# Fitting a minibinder to the loops of a DUF3225 protein

The binder covers a surface made mostly of loops, on a DUF3225 domain-containing protein from Rhodocyclales. One loop is polar, another follows a short helix bearing an exposed phenylalanine, and nearby strands supply several arginines.

Target sequence: MPINDERMCAEVSKASDRYEAALLVNDLAVLDELFWKDGRVERVNASDEQVGIDTIRAFRAARPLRGLARERLARRIVCFGTHSATVNIVFRRSVDGRIGRQSQTWVRFGTDWRIVFAHISYRE

Starting minibinder, 67 residues: EKYPFNDPSLKNVKRIMSRVLKRNGLENDEELFDAFLKYVQGLTEEEVYIFFEDGSESTFEAFLKSR

Structure prediction before any mutation:
Amino acid sequence: MPINDERMCAEVSKASDRYEAALLVNDLAVLDELFWKDGRVERVNASDEQVGIDTIRAFRAARPLRGLARERLARRIVCFGTHSATVNIVFRRSVDGRIGRQSQTWVRFGTDWRIVFAHISYRE
Amino acid sequence: EKYPFNDPSLKNVKRIMSRVLKRNGLENDEELFDAFLKYVQGLTEEEVYIFFEDGSESTFEAFLKSR
Repeated sequence: MPINDERMCAEVSKASDRYEAALLVNDLAVLDELFWKDGRVERVNASDEQVGIDTIRAFRAARPLRGLARERLARRIVCFGTHSATVNIVFRRSVDGRIGRQSQTWVRFGTDWRIVFAHISYRE
Repeated sequence: EKYPFNDPSLKNVKRIMSRVLKRNGLENDEELFDAFLKYVQGLTEEEVYIFFEDGSESTFEAFLKSR
């Protein structure tokens, strides 16, 4: 199994860039495109566990927008073979300056990379 | 500047509140649930965002101190 194949890392990096840009403006269409459309997808943080794409869709549509602003401080991508990757992001949340971490599992479905699991946590 | 909740955003609030109360052994206290819900409805947009992400327990703690 190749680790960090150059083409796979480039594809995941591009998908990750699209995700981060869409997140900052709550672009529902792009965010939905980049998540696994299945009842087993999860998005988890300290306050909430969202299980299933319908719950994630409803959460995104109803969340406050002014808190979304953040600055990426670091990103690490590791690709496993041609179908899976982890992305780990460190960011500063603009509303209160807290350092956050977002860990994501990406899976390639056909030619499309989608997030199948995301965990967001904050320090300090 | 309190956040203008609607039915979908209140559904998010109630899911998160239920988790907080359950973790604190208070899931059966309906009066506390209703009081906490009223408290959350007084939050600003930024406070609601934080509540949705990582501030559910600290918001509950502040609510208890306000009573």

All structures and binding outcomes here come from computation, with none measured in the laboratory.

The binder's first helix lies against target Ser47, Asp48, Glu49 and Phe59. Its third helix meets target Pro64 to Leu68 and Val95, and binder residues 51 to 56 hydrogen-bond to the target loop from Asn45 to Ser47. Every substitution is made in the binder, on the current lead, which is initially the starting design.

## Trial 1: Gly55Glu

As a result of Gly55Glu, predicted affinity decreases sharply. The glutamate, in the fourth helix, gains a salt bridge to target Arg98 but gives up glycine's backbone hydrogen bond to target Ser47. Binder Glu53 also loses backbone bonds to target Asn45 and Ser47. In this setting, the new ion pair seems poor compensation for a disturbed backbone fit.

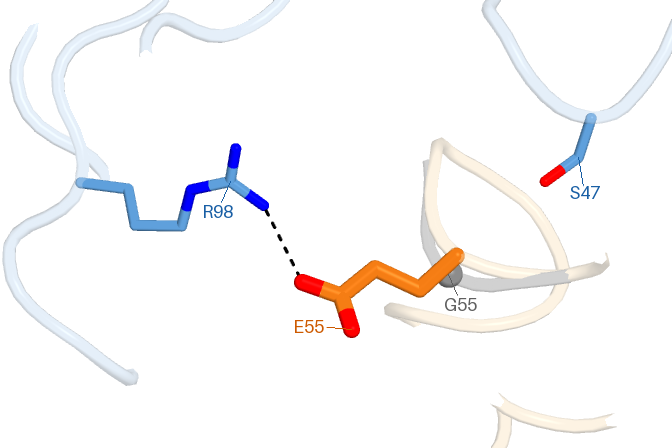
Gly55Glu near target Ser47 and Arg98, with the old side chain in gray, the new one in orange and target residues in blue. The close-ups each come from a single predicted structure, whose polar contacts are dashed; the description keeps to bonds found in a majority of the models.

## Trial 2: Glu45Lys, Tyr49Trp and Asp54Glu

This variant's computed affinity sinks far below the current lead's, and no reliable complex emerges. In the lead, Glu45 hydrogen-bonds to the backbone of target Leu65 and Arg66, Tyr49 rests on target Pro64, Gly67 and Leu68, and Asp54 pairs with target Arg93 and Arg98. Charge reversal or extra bulk could each do harm, but their effects cannot be separated.

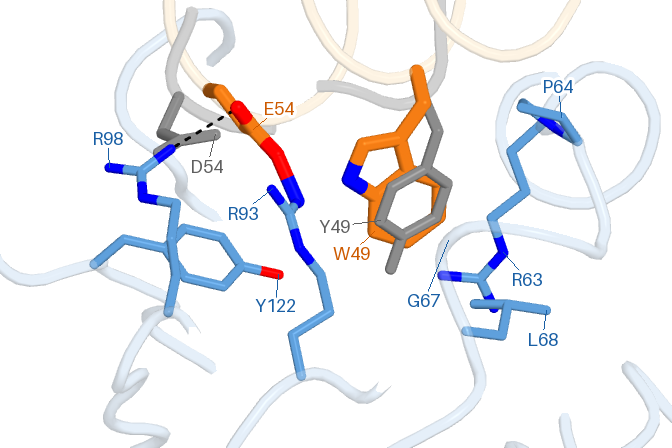
Tyr49Trp and Asp54Glu with target Pro64, Leu68, Arg93 and Arg98.

## Trial 3: Ile16Phe

In predicted binding, the Ile16Phe variant is severely impaired. The ring keeps isoleucine's contacts with target Ser47 and Asp48 and reaches target Phe59. Meanwhile binder Asn12 leaves Phe59, and binder Arg19 switches its salt bridge from target Glu49 to Asp48. The larger side chain may be shifting the first helix.

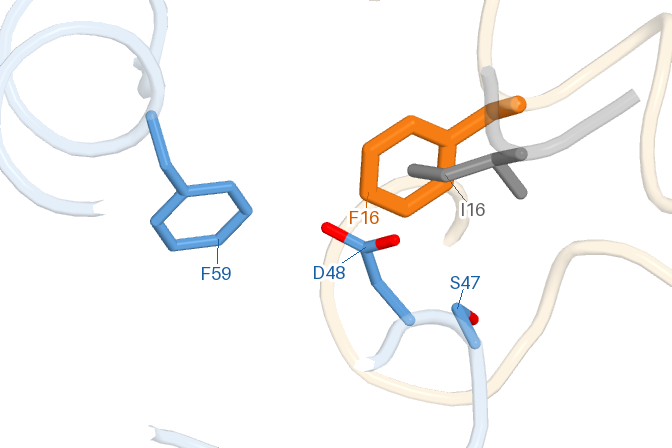
Ile16Phe beside target Ser47, Asp48 and Phe59.

## Trial 4: Glu45Leu

Once Glu45Leu is introduced, the modelled interaction weakens drastically, leaving no trustworthy pose. Leucine cannot make glutamate's hydrogen bonds to the backbone of target Leu65 and Arg66, and it removes a negative charge beside that arginine. This suggests that the carboxylate helps anchor the third helix.

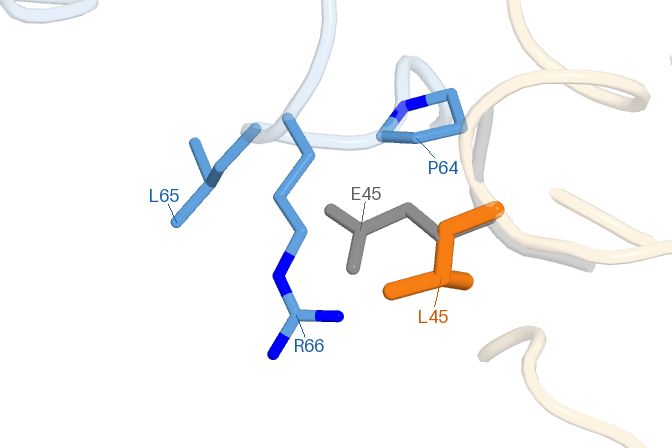
Glu45Leu with target Pro64, Leu65 and Arg66.

## Trial 5: Arg19Leu, Glu45Lys and Glu53Pro

The binder with Arg19Leu, Glu45Lys and Glu53Pro is predicted to underperform the current lead badly, and its placement is uncertain. The substitutions remove Arg19's salt bridge to target Glu49, the Glu45 carboxylate, and Glu53's salt bridge to target Arg43. Proline also lacks an amide hydrogen, in a stretch rich in backbone bonds. Any of these could contribute.

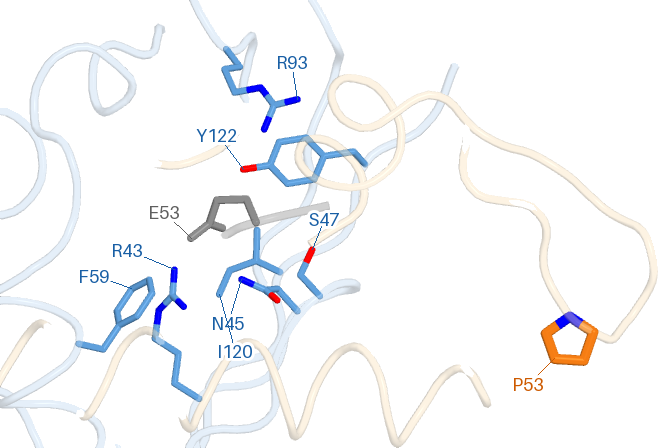
Glu53Pro, laid onto the earlier design's pose, near target Arg43, Asn45, Ser47 and Tyr122.

## Trial 6: Glu45Asp

With Glu45Asp, predicted affinity falls steeply. Aspartate keeps the charge and still touches target Pro64 and Arg66, but the hydrogen bonds to the backbone of target Leu65 and Arg66 disappear. Being one methylene shorter, it probably cannot reach them, so charge alone appears insufficient.

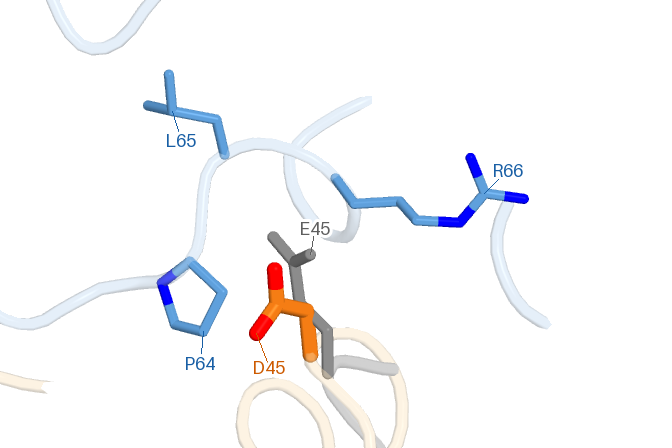
Glu45Asp against target Pro64, Leu65 and Arg66.

## Trial 7: Tyr3Met, Tyr49Leu and Ser56Tyr

The expected affinity of this variant drops well below the current lead's, with no dependable binding mode. Two aromatic rings that rested on target Pro64 are gone, and a bulky one replaces the serine that hydrogen-bonded to target Ser47. Lost packing and crowding are both plausible causes.

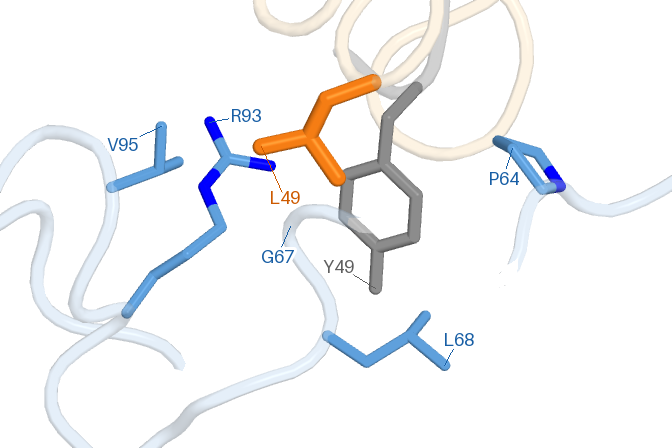
Tyr49Leu with target Pro64, Gly67, Leu68 and Val95.

## Trial 8: Asn12Met

Binding is predicted to improve with Asn12Met. Asparagine touched only target Phe59, whereas methionine spreads across Ala58, Phe59 and Ala62, a nonpolar face of the target helix that likely suits a flexible hydrophobic chain. Binder Arg15 and Tyr49 gain hydrogen bonds to the backbone of target Glu49 and Gly67 respectively, although binder Gly55 loses its bond to target Ser47. This variant becomes the current lead.

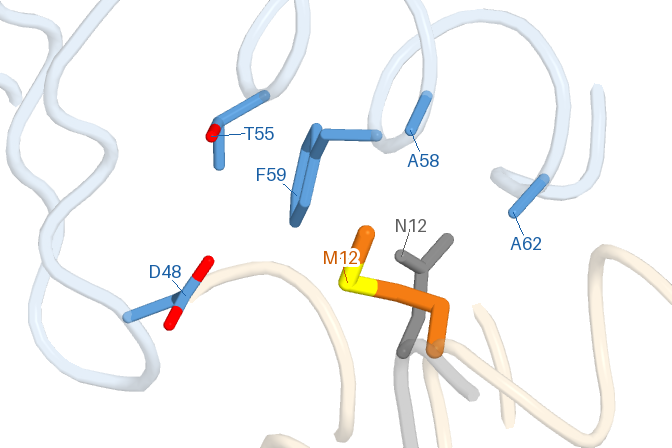
Asn12Met near target Ala58, Phe59 and Ala62.

## Trial 9: Arg15Met, Tyr49Phe and Phe51Tyr

Once Arg15Met, Tyr49Phe and Phe51Tyr are in place, the computed interaction weakens. Met15 makes no lasting contact, forfeiting arginine's salt bridge to target Asp48 and hydrogen bond to target Glu49. Phe49 retains the ring's packing but loses the bond to target Gly67, and Tyr51 keeps its backbone bond to target Ser47. The missing arginine is a reasonable suspect, though unproven.

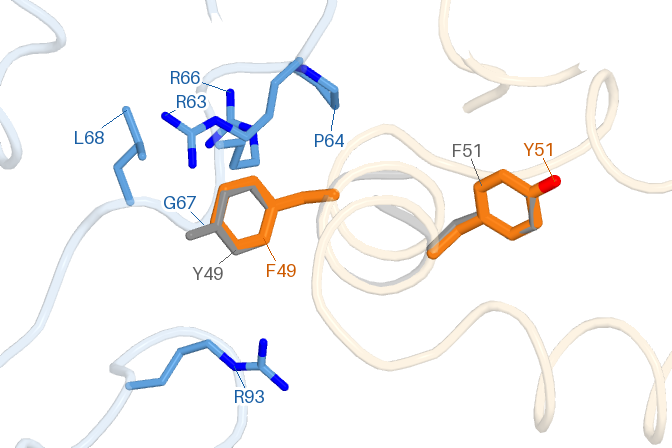
Tyr49Phe and Phe51Tyr with target Arg63, Pro64, Gly67 and Leu68.

## Trial 10: Glu53Leu

The binder with Glu53Leu is expected to underperform the current lead. In the lead, this glutamate pairs with target Arg43 and Arg63 and hydrogen-bonds to the Asn45 to Ser47 loop. Leucine only grazes this polar site, and binder Glu45 loses its bonds to the target backbone as well. The buried-looking acid may help seat the entire third helix.

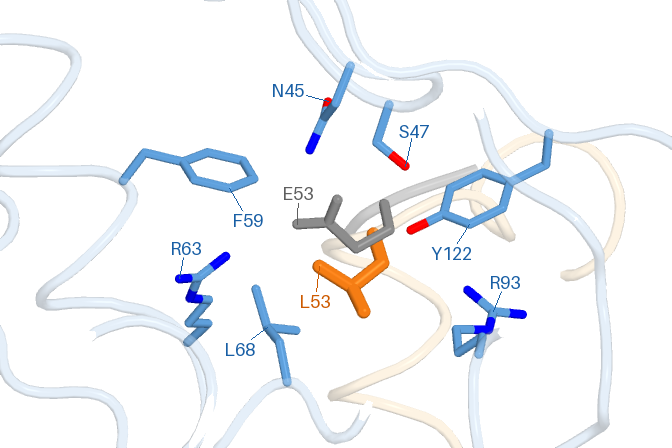
Glu53Leu among target Asn45, Ser47, Arg63, Arg93 and Tyr122.

## Trial 11: Ile16Asn, Glu53Tyr and Asp54Glu

As a result of Ile16Asn, Glu53Tyr and Asp54Glu, predicted affinity plunges and no convincing pose remains. Position 16, against target Ser47, turns polar, position 53 loses the charge behind its salt bridges, and the acid facing target Arg93 and Arg98 lengthens. The result is consistent with a need for Glu53 but does not isolate it.

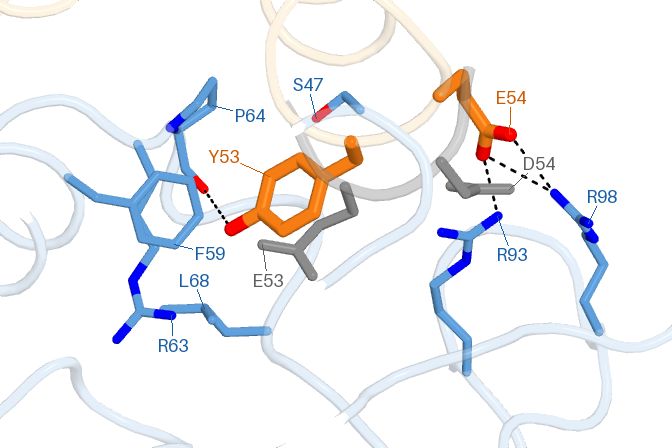
Glu53Tyr and Asp54Glu near target Ser47, Arg63, Arg93 and Arg98.

## Trial 12: Phe52Met, Asp54Ser and Ser56Ala

This variant's predicted affinity rises above the current lead's. Met52 keeps phenylalanine's contacts with target Phe59, Ala62 and Arg63 but releases Pro64. Ser54 trades salt bridges with target Arg93 and Arg98 for a hydrogen bond to Arg93. Ala56 drops the hydroxyl's bond to target Ser47 but keeps the backbone one.

Binder Gly55 regains its backbone bond to Ser47, while binder Glu53 loses its own. Smaller or more pliable side chains may let this segment settle better, though no single one can be credited. All three join Met12 in the new lead.

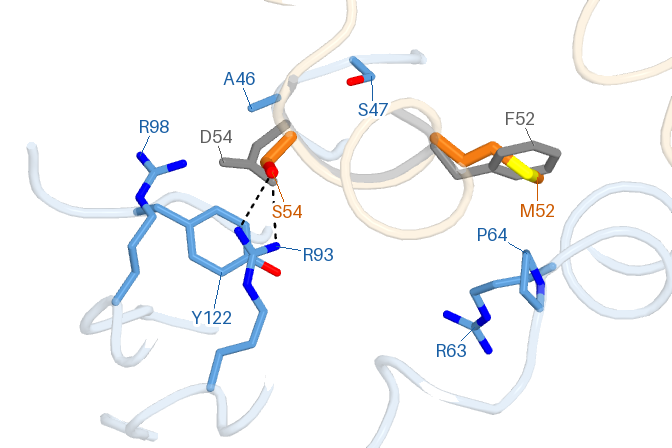
Phe52Met and Asp54Ser with target Ser47, Arg63, Pro64, Arg93 and Arg98.

## Trial 13: Ser18Ala, Tyr49Phe and Ile50Leu

In modelled binding, the variant with Ser18Ala, Tyr49Phe and Ile50Leu is essentially unchanged. Position 18 has no stable target contact either way. Phe49 preserves the ring's packing and adds target Arg66, while Leu50 only brushes target Val95, where isoleucine sat firmly. These conservative changes seem tolerated together, and the lead stays.

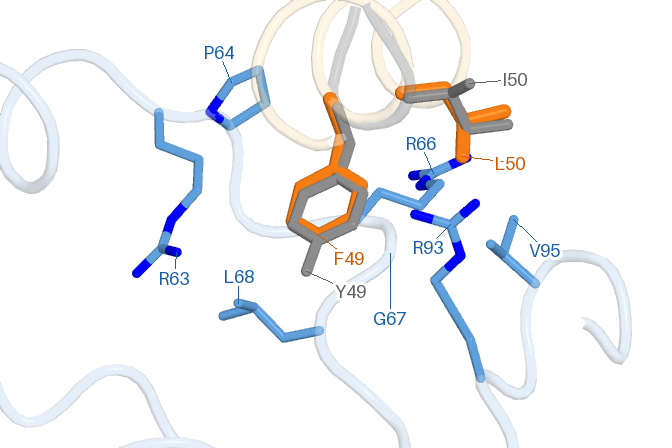
Tyr49Phe and Ile50Leu with target Pro64, Arg66, Leu68 and Val95.

## Trial 14: Arg15Lys, Glu45Pro and Gly55Arg

Once Arg15Lys, Glu45Pro and Gly55Arg are introduced, the predicted interaction weakens. Lys15 keeps the salt bridge to target Asp48 but loses the hydrogen bond to target Glu49. Pro45 touches only target Arg66, without glutamate's hydrogen bonds, and Arg55 brings positive charge close to target Arg93 and Arg98. Each could carry part of the cost.

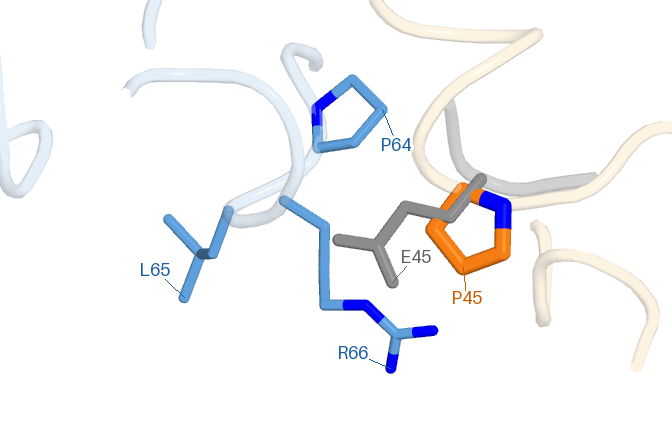
Glu45Pro beside target Pro64, Leu65 and Arg66.

## Trial 15: Gly55Glu

The binder with Gly55Glu is predicted to roughly match the current lead, which is retained. Unlike in trial 1, Glu55 keeps the backbone bond to target Ser47 and pairs with both target Arg93 and Arg98, although binder Glu53 again loses its backbone bond to target Asn45. With neighbouring Asp54 now a serine, there may be less competition for those arginines, but the two backgrounds differ at other positions too.

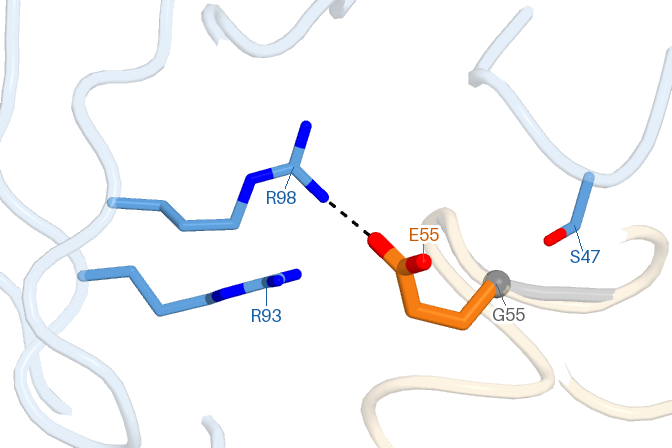
Gly55Glu with target Ser47, Arg93 and Arg98.

## Trial 16: Tyr49Phe

With Tyr49Phe alone, computed affinity holds, and the lead keeps its tyrosine. Both rings lie on target Arg63, Pro64, Gly67 and Leu68. The hydroxyl appears dispensable in this lead, which adds indirect weight to suspecting Arg15Met in trial 9.

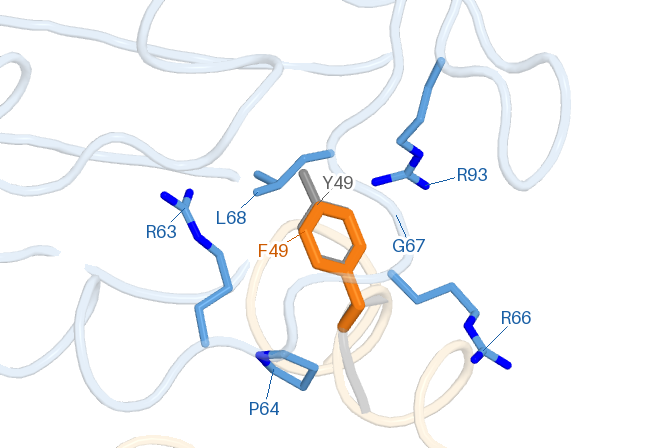
Tyr49Phe against target Arg63, Pro64, Gly67 and Leu68.

## Trial 17: Val20Ala

The Val20Ala variant's predicted affinity stays about level with the current lead's. Neither side chain engages the target consistently from this first-helix position. A backbone bond between binder Glu53 and target Ala46 disappears at no evident cost, and the substitution is not kept.

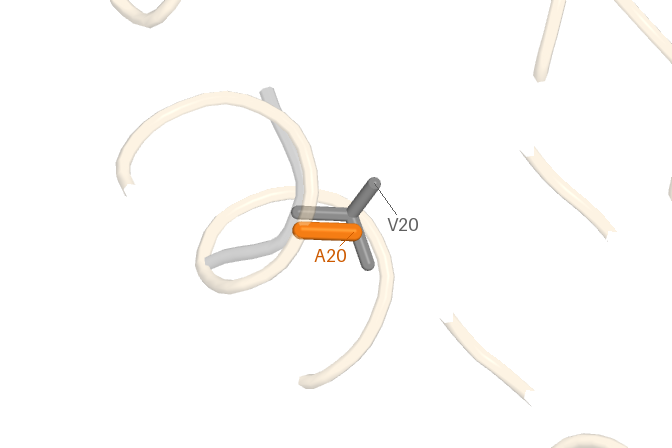
Val20Ala, with no target residue close enough to be drawn.

## Trial 18: Tyr3Ala, Glu45Leu and Tyr49Met

Predicted binding is impaired in the variant with Tyr3Ala, Glu45Leu and Tyr49Met. Ala3 no longer reaches target Pro64, and Met49 keeps target Pro64 and Gly67 but loses Arg63 and Leu68. Leu45 touches target Pro64 and Arg66 without hydrogen bonding. A pose survives, unlike in trial 4, but all three changes loosen the grip on one loop and may share the blame.

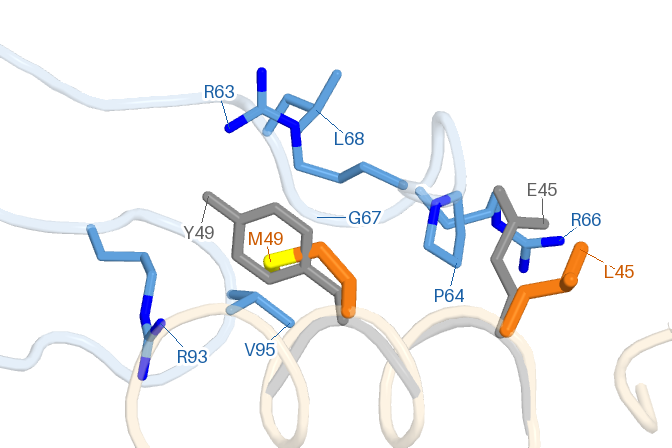
Tyr49Met and Glu45Leu with target Arg63, Pro64, Arg66, Gly67 and Leu68.

## Trial 19: Leu21Met

Once Leu21Met is introduced, the modelled interaction persists much as before, so the lead stands. Neither residue makes sustained contact with the target, which probably explains the indifference. Binder Arg19 picks up a salt bridge to target Glu49 without a clear benefit.

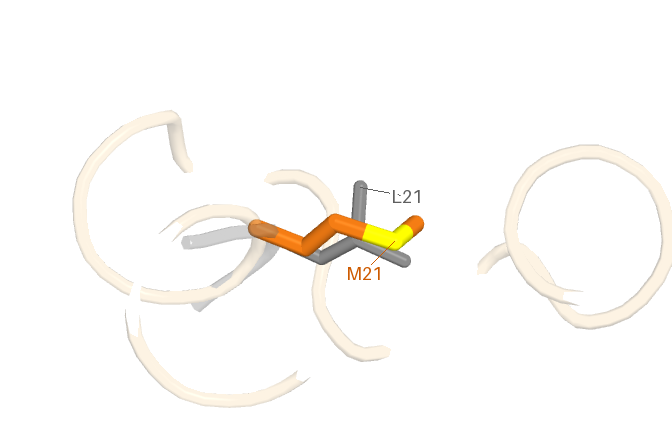
Leu21Met, with no target residue near enough to be shown.

## The final design

The best design is the lead from trial 12, carrying Asn12Met, Phe52Met, Asp54Ser and Ser56Ala. It is predicted to bind far better than the starting design, with a confidently modelled interface.

Final sequence: EKYPFNDPSLKMVKRIMSRVLKRNGLENDEELFDAFLKYVQGLTEEEVYIFMESGAESTFEAFLKSR

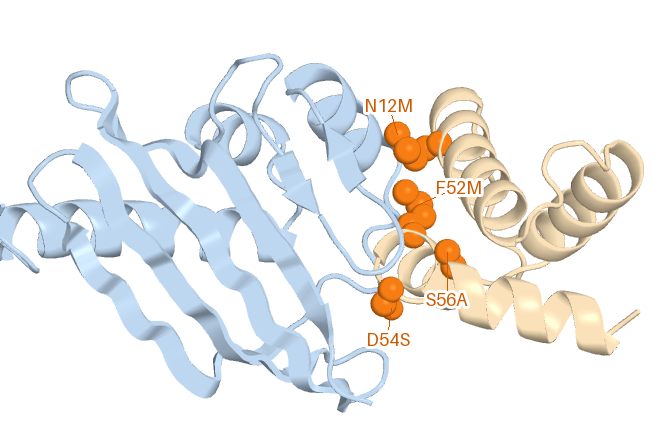
The whole final complex, with the target pale blue, the binder pale orange and side chains that differ from the start as orange spheres.

## What this target wants from a binder

The predictions favor glutamate at two binder positions. Glu45 reaches the backbone of target Leu65 and Arg66, and Glu53 joins target Arg43 and Arg63 while hydrogen-bonding to Asn45. Aspartate or leucine at 45, and leucine at 53, all reduce predicted binding.

They also favor nonpolar cover on the target helix and the loop after it: methionine at binder position 12 over target Ala58, Phe59 and Ala62, and tyrosine or phenylalanine at 49 over target Pro64 to Leu68. Isoleucine suits position 16 much better than phenylalanine. Arginine at 15, facing target Asp48 and Glu49, looks worth keeping, though that evidence comes from combined substitutions.

Along the target's Asn45 to Ser47 loop, the models favor binder Met52, Ser54 and Ala56 as a set, with backbone hydrogen bonds carrying much of the contact. Glycine is the safer choice at 55, where glutamate is at best neutral and arginine faces like charges. Avoid trading that backbone fit for extra salt bridges, which do not by themselves ensure better predicted binding on this surface.